# A minibinder for a spider mite ferroxidase

Our target was a ferroxidase from the Tetranychidae, the spider mites. The site ran along a helical stretch near its N-terminus and onto neighbouring strands and loops.

The target sequence: MVLTAITQRVNLTAWVIYSKSSQLFYQNGKQYNKFLITRKLSSCCSPDGLMDVNKYEKLSDETLELLCQQFEEMIESRTKLDDSDVELSNGVLTVKLAGNGTYVINKQTPNRQIWLSSPFSGPKRYDWMTDSWIYKRDQTSLQQLLGQEVSKYIDSPVNFDLDSLRKLV

The starting binder, with 67 residues and two helices: PSYEDLEKINERFKEIVLGILDKLKEILEKDPSEETKERIAEILDIIGEILFEFMRIMYKMIEELDQ

Predicted starting complex, target first:
Amino acid sequence: MVLTAITQRVNLTAWVIYSKSSQLFYQNGKQYNKFLITRKLSSCCSPDGLMDVNKYEKLSDETLELLCQQFEEMIESRTKLDDSDVELSNGVLTVKLAGNGTYVINKQTPNRQIWLSSPFSGPKRYDWMTDSWIYKRDQTSLQQLLGQEVSKYIDSPVNFDLDSLRKLV
Amino acid sequence: PSYEDLEKINERFKEIVLGILDKLKEILEKDPSEETKERIAEILDIIGEILFEFMRIMYKMIEELDQ
Repeated sequence: MVLTAITQRVNLTAWVIYSKSSQLFYQNGKQYNKFLITRKLSSCCSPDGLMDVNKYEKLSDETLELLCQQFEEMIESRTKLDDSDVELSNGVLTVKLAGNGTYVINKQTPNRQIWLSSPFSGPKRYDWMTDSWIYKRDQTSLQQLLGQEVSKYIDSPVNFDLDSLRKLV
Repeated sequence: PSYEDLEKINERFKEIVLGILDKLKEILEKDPSEETKERIAEILDIIGEILFEFMRIMYKMIEELDQ
């Protein structure tokens, strides 16, 4: 089946572009950091204004670390997933699920978002809302989507637990 | 489109977007004005939107070929 190869190439393309875009956002934002951050916080007209960048960095880093750990544990406990791989590097979490599809989950600091590339449902942008990462178009959380898709893929229930992130907000 | 066609489309898209990002990097390295930096941030957001649409189209085409 050729599906796995082309899907992997699309996800690799997304990872490379996300990684370079994130580096350029950081470089560009770093030169404005104090002034732009203060200005955006003071000009918020809605309750969902931009999160403090240091808080976002801690929250997003912990999100990717928790997911990395939980994917690793899931893979290690299942022989069906022996050819799987998980890598977290430079704010990009890459999850290759045995013989199929690669997830790419990426920090997007300028927008205070987590970006997801799913081999099953495509790209999604998550905003932190109250106590979880939410996809605004359908109000589902990042952990819900991942639990649903991965459970279906491996035909076994899997839950992702990001509840500890609440302690960081 | 065949699977081979989709691979060629993906490679061409990657080349185009990475080329744009390389040019933006060159501009940032020359210590540009604050107005230029704000415009670059807008361009990077547009690139993100284009990437999302590209991925949606590609996954849809892959799904149709799998049937």

All structures and binding effects here were computed and would need confirming by experiment.

## 1. F52D and Y59K

The F52D/Y59K mutant was predicted to bind less avidly than the start, our first working design. Binder F52 had rested on target P123, K124 and R125, while Y59 had met target V10, G122 and P123 and hydrogen-bonded to N11. Trading both rings for charges probably sacrificed that packing.

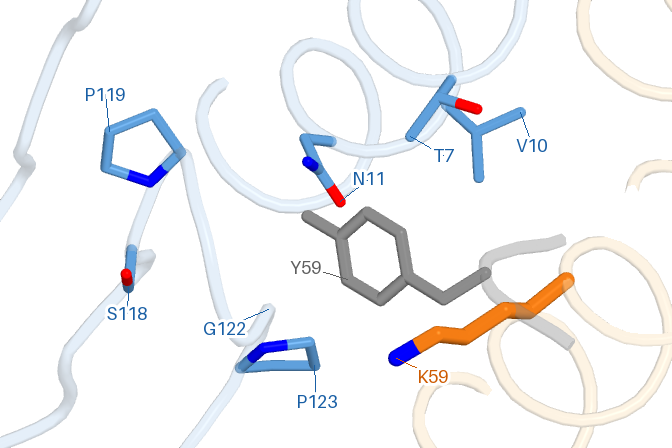
Y59K near target V10, N11 and P123, with the old side chain gray, the new one orange and target residues blue. Throughout, dashed lines are the polar contacts of just the one model drawn; some don't hold up in repeat predictions, and the text doesn't count them.

## 2. E34L and M58W

With E34L and M58W, the modelled binder underperformed the working design. Binder E34 had lacked a steady partner, whereas M58 had leaned on target V10. Tryptophan may have been too bulky there, but the mutant could not be placed reliably.

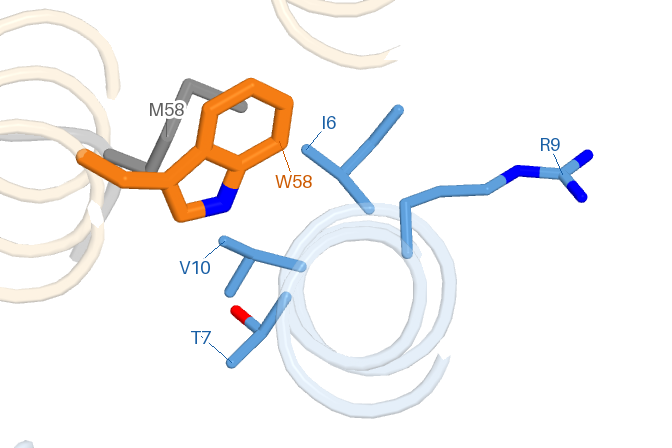
M58W beside target I6, T7 and V10.

## 3. F52N and I62L

Relative to the working design, F52N with I62L was expected to bind worse. The ring against target P123, K124 and R125 was gone again, a plausible cost. However, binder I62 had touched target I6, so its change of shape could also have mattered.

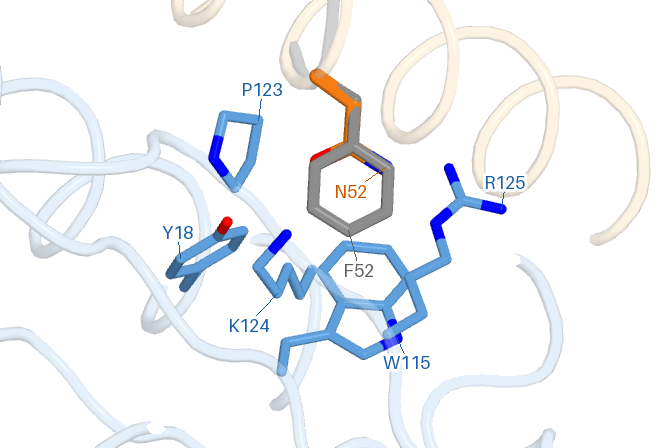
F52N overlaid near target W115, P123 and R125.

## 4. K14R and A41L

Consider K14R with A41L: predicted affinity was lowered. Binder K14 had lain against target T13, and A41 had grazed target F25 and N28. Both side chains grew, so crowding was possible at either spot.

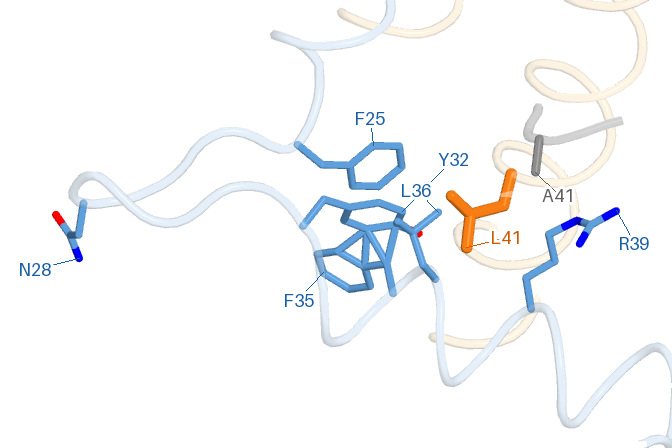
A41L among target F25, N28 and F35.

## 5. L28M and E34S

The L28M/E34S mutant was predicted to bind about as well as the working design, which stayed in place. Binder L28 had contacted target L24 and N28, and E34 had no consistent contact. Methionine perhaps offered similar nonpolar surface, although the new arrangement was uncertain.

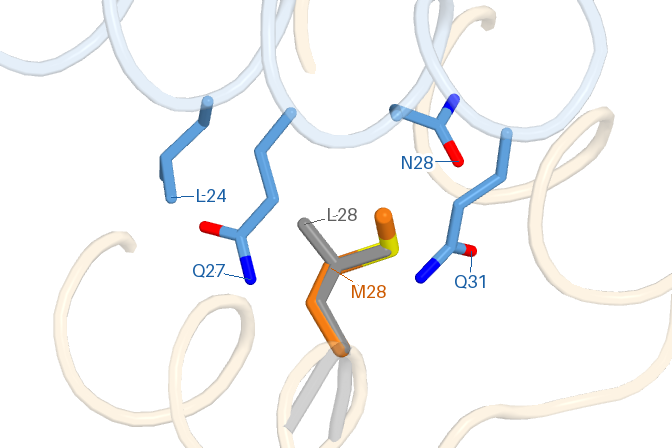
L28M overlaid near target L24 and N28.

## 6. N10D and F52N

Carrying N10D and F52N, the binder underperformed the working design in the predictions. Binder N10 had hydrogen-bonded to target T13 and the backbone of R9. Charged aspartate lacks asparagine's hydrogen-bond donor, a possible penalty that could not be separated from losing the F52 ring.

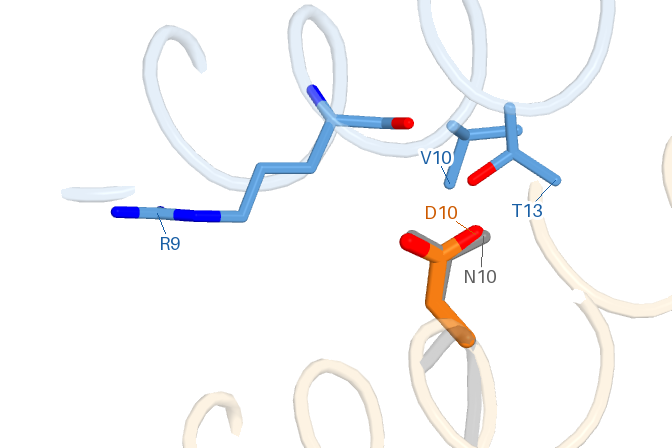
N10D overlaid near target R9, V10 and T13.

## 7. K14H and D66P

Against the working design, K14H with D66P was computed to bind worse. Histidine may not have reproduced lysine's fit against target T13. Binder D66 had no regular partner, but proline could have frayed the end of its helix.

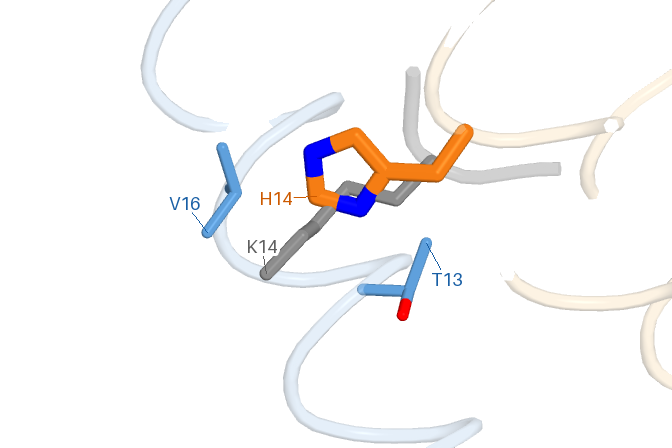
K14H beside target T13 and V16.

## 8. Y3F and K14Y

Take Y3F with K14Y: modelled affinity fell. Binder Y3, which had sat on target I6, lost only its hydroxyl, while position 14 traded a flexible chain for a ring beside target T13. The latter was the larger chemical change, but neither was tested alone.

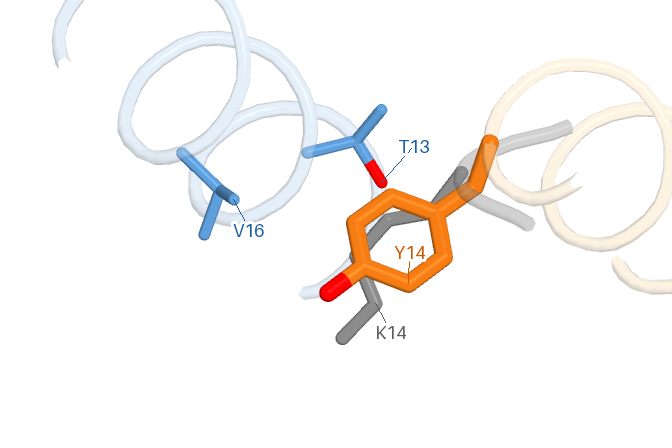
K14Y beside target T13 and V16.

## 9. N10Y and E49R

The N10Y/E49R mutant was expected to bind less avidly than the working design. Tyrosine removed the small amide that had bonded to target R9 and T13. Binder E49 had no steady contact, though a positive charge there may have been unwelcome near target R125.

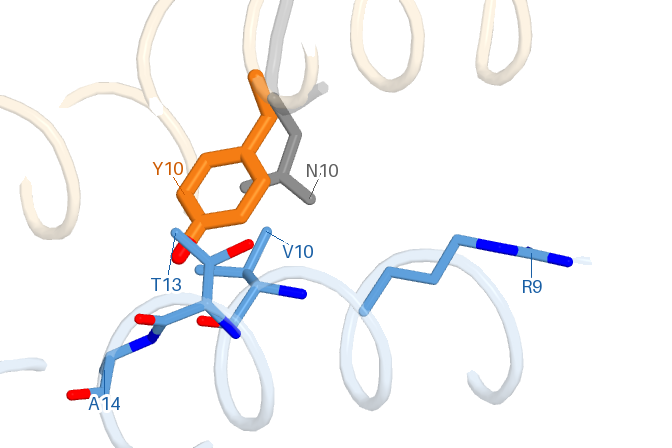
N10Y overlaid near target R9, V10 and T13.

## 10. L18F and L24Y

Assessed with L18F and L24Y, the modelled binder fell short of the working design. Binder L18 had nestled against target V16, and binder L24 had only brushed the target's own L24. Aromatic rings perhaps fitted less neatly, but no dependable structure showed how.

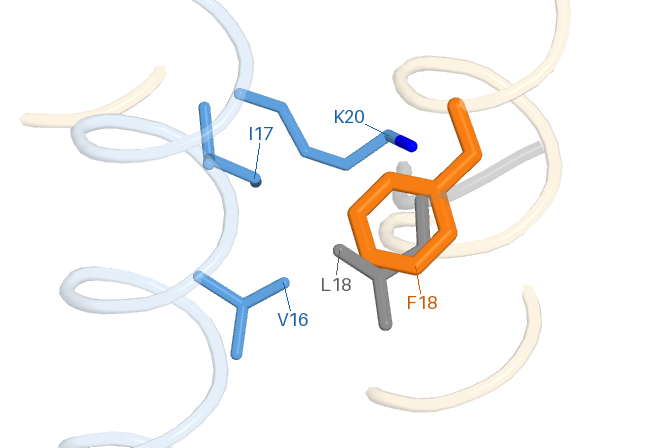
L18F near target V16, I17 and K20.

## 11. N10Y and K14Q

Compared with the working design, still the starting sequence, N10Y with K14Q was predicted to bind worse. Both original residues had touched target T13, N10 through a hydrogen bond and K14 through packing. Replacing them together plausibly disturbed that shared patch.

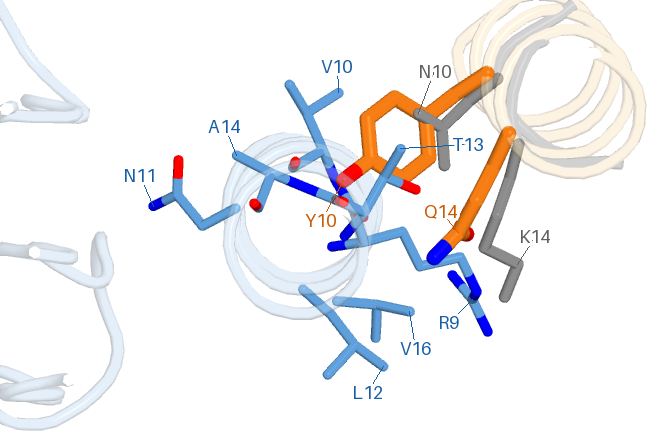
N10Y and K14Q overlaid near target R9, T13 and V16.

## 12. D5E and D66N

Consider D5E with D66N: predicted affinity was greatly raised, and this became the working design. Neither position touched the target steadily before or after, so their own contacts did not explain the gain.

Elsewhere, binder E49 settled against target W115, and binder E53 formed a salt bridge with target R125. Binder Y59 exchanged its hydrogen bond to target N11 for one to the backbone of S118. Closer engagement of the strands may have helped.

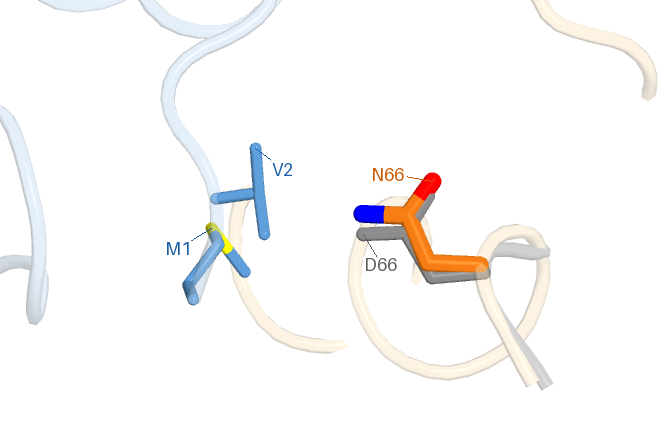
D66N overlaid near target M1 and V2.

## 13. E7D and N66E

The E7D/N66E mutant was predicted to bind far less avidly than the new working design. Binder E7 had lain against target I6 and R9, forming a salt bridge with the arginine, while N66 had no stable partner. Aspartate kept the charge but, one carbon shorter, may have lacked the reach.

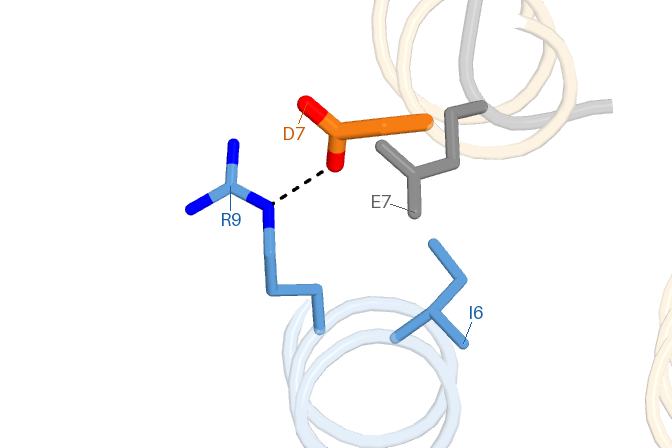
E7D beside target I6 and R9.

## 14. D45N and N66E

With D45N and N66E, the modelled binder far outperformed the working design, and both replacements were kept. Binder D45 had only skimmed target L36 and P110, whereas N45 packed against P110. Binder E66 lightly touched target V2 and T4.

A neutral amide is generally easier to bury against proline than a charge is, which may explain the gain. N66E had now accompanied both a large loss and a large gain, suggesting that its partners made the difference, though its own effect remained unknown.

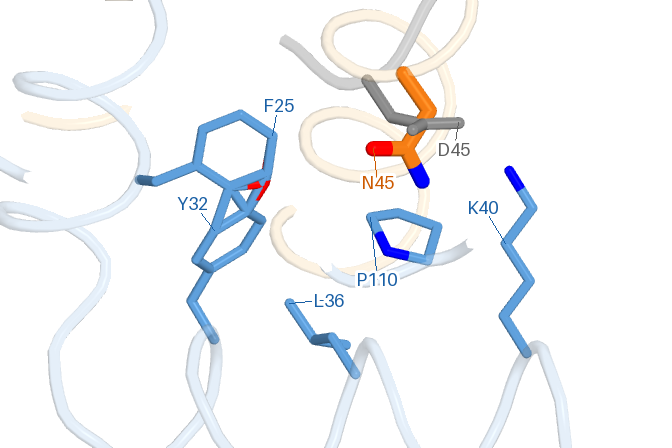
D45N near target L36, K40 and P110.

## 15. K25Q and M55Q

Relative to the working design, K25Q with M55Q was expected to bind better, and both were carried forward. Binder M55 had contacted target V10, A14, S117 and P123. Q55 still packed against A14 and P123 and added hydrogen bonds to target Y18 and S117, so it seemed to suit this partly polar pocket.

Binder K25 had rested on target L24, while Q25 only grazed target L24 and Q27. The new bonds offered the likelier explanation, but the credit belonged to the pair.

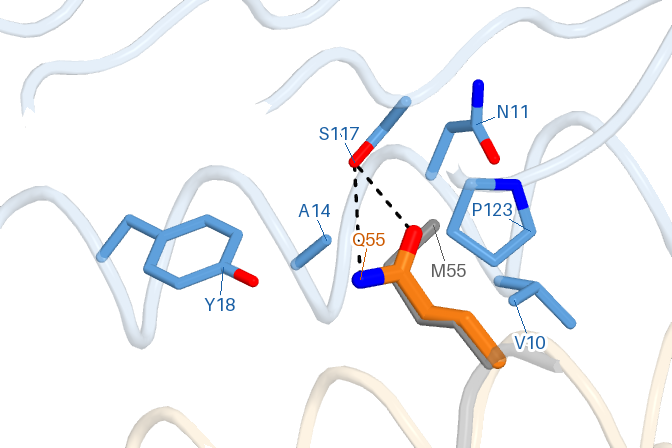
M55Q among target A14, Y18, S117 and P123.

## 16. N10H and E38I

Take N10H with E38I: computed affinity dropped sharply. Yet binder H10 kept the hydrogen bonds to target R9 and T13 and added packing, and I38 sat on target F35, which E38 had merely brushed.

Meanwhile, binder L6, F13 and K37 lost their packing against target I6, I17 and N28, respectively. The local gains may have come at the expense of the overall fit.

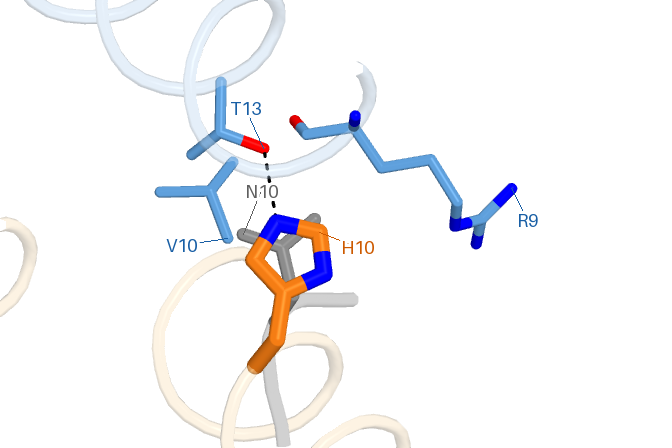
N10H beside target R9, V10 and T13.

## 17. L44Y and Y59Q

The L44Y/Y59Q mutant was predicted to bind far less avidly than the working design. Binder Y59 had covered target T7, V10, P119 and G122 and hydrogen-bonded to N11 and the S118 backbone. Q59 retained only the G122 contact.

Binder Y44 kept target S21 and F25 but exchanged L24 for L36, and binder Q55 lost its bond to target Y18. Losing the ring at 59 looked costly, although either replacement could have contributed.

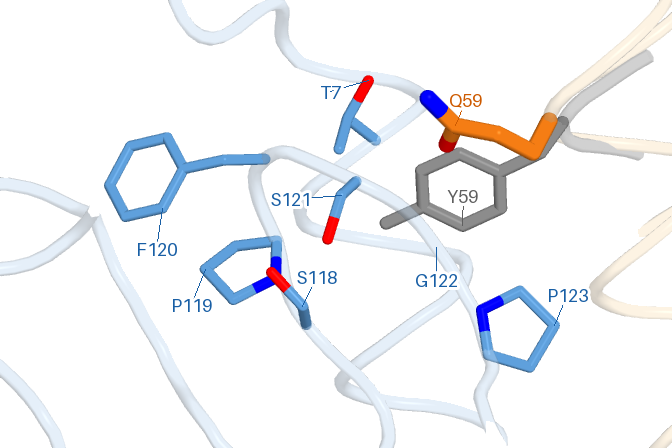
Y59Q near target T7, S118, P119 and G122.

## 18. F13Y and E49L

With F13Y and E49L, the modelled binder fell far below the working design. Binder F13 had lain on target I17, where an added hydroxyl may have been hard to bury. By now, binder E49 had a hydrogen bond to target N111, packing against W115 and a salt bridge with R125. Leucine's side chain could supply neither polar link, though the mutant's placement was unresolved.

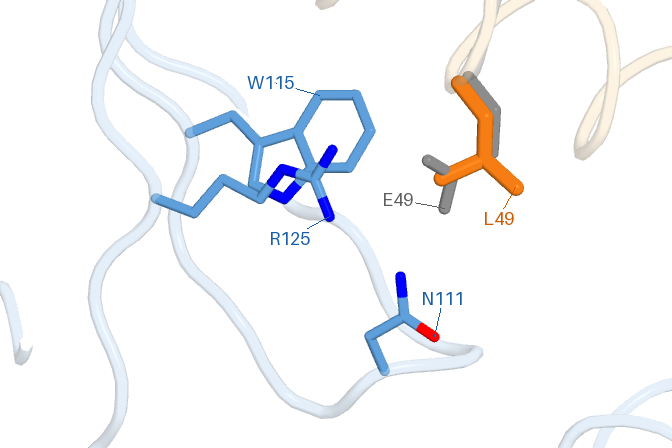
E49L near target N111, W115 and R125.

## What the predictions favored

Design 15 was the best overall, predicted to bind far better than the start. It carried D5E, K25Q, D45N, M55Q and D66E, the last by way of asparagine.

Its sequence: PSYEELEKINERFKEIVLGILDKLQEILEKDPSEETKERIAEILNIIGEILFEFQRIMYKMIEELEQ

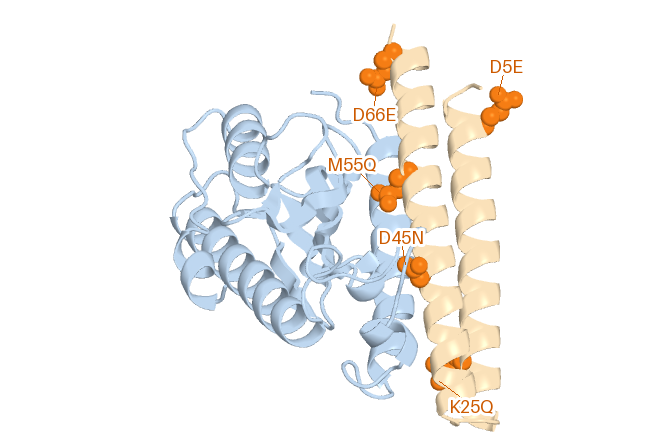
The final complex, with the target pale blue, the binder pale orange and side chains differing from the start as orange spheres.

So what did this target want? On the binder's first helix, the predictions favored nonpolar packing: Y3 and L6 against target I6, F13 and V17 against target I17, and L18 against target V16. Alongside these sat a glutamate at 7 reaching target R9, a small amide at 10 and a lysine at 14 beside target T13, and an acid at 22 facing target K20.

On the second helix, they favored leucines at 44 and 51 against the target's helical face, and aromatic rings at 52 and 59 around target P119 to R125. Neutral amides appeared to suit 45, beside target P110, and 55, between target Y18 and S117. Glutamates at 49 and 53 paired with target R125.

The predictions argued against removing those rings, shortening E7, replacing N10, K14 or E49, or adding bulk at already packed positions. Since every replacement came in a pair, each of these preferences remained an inference.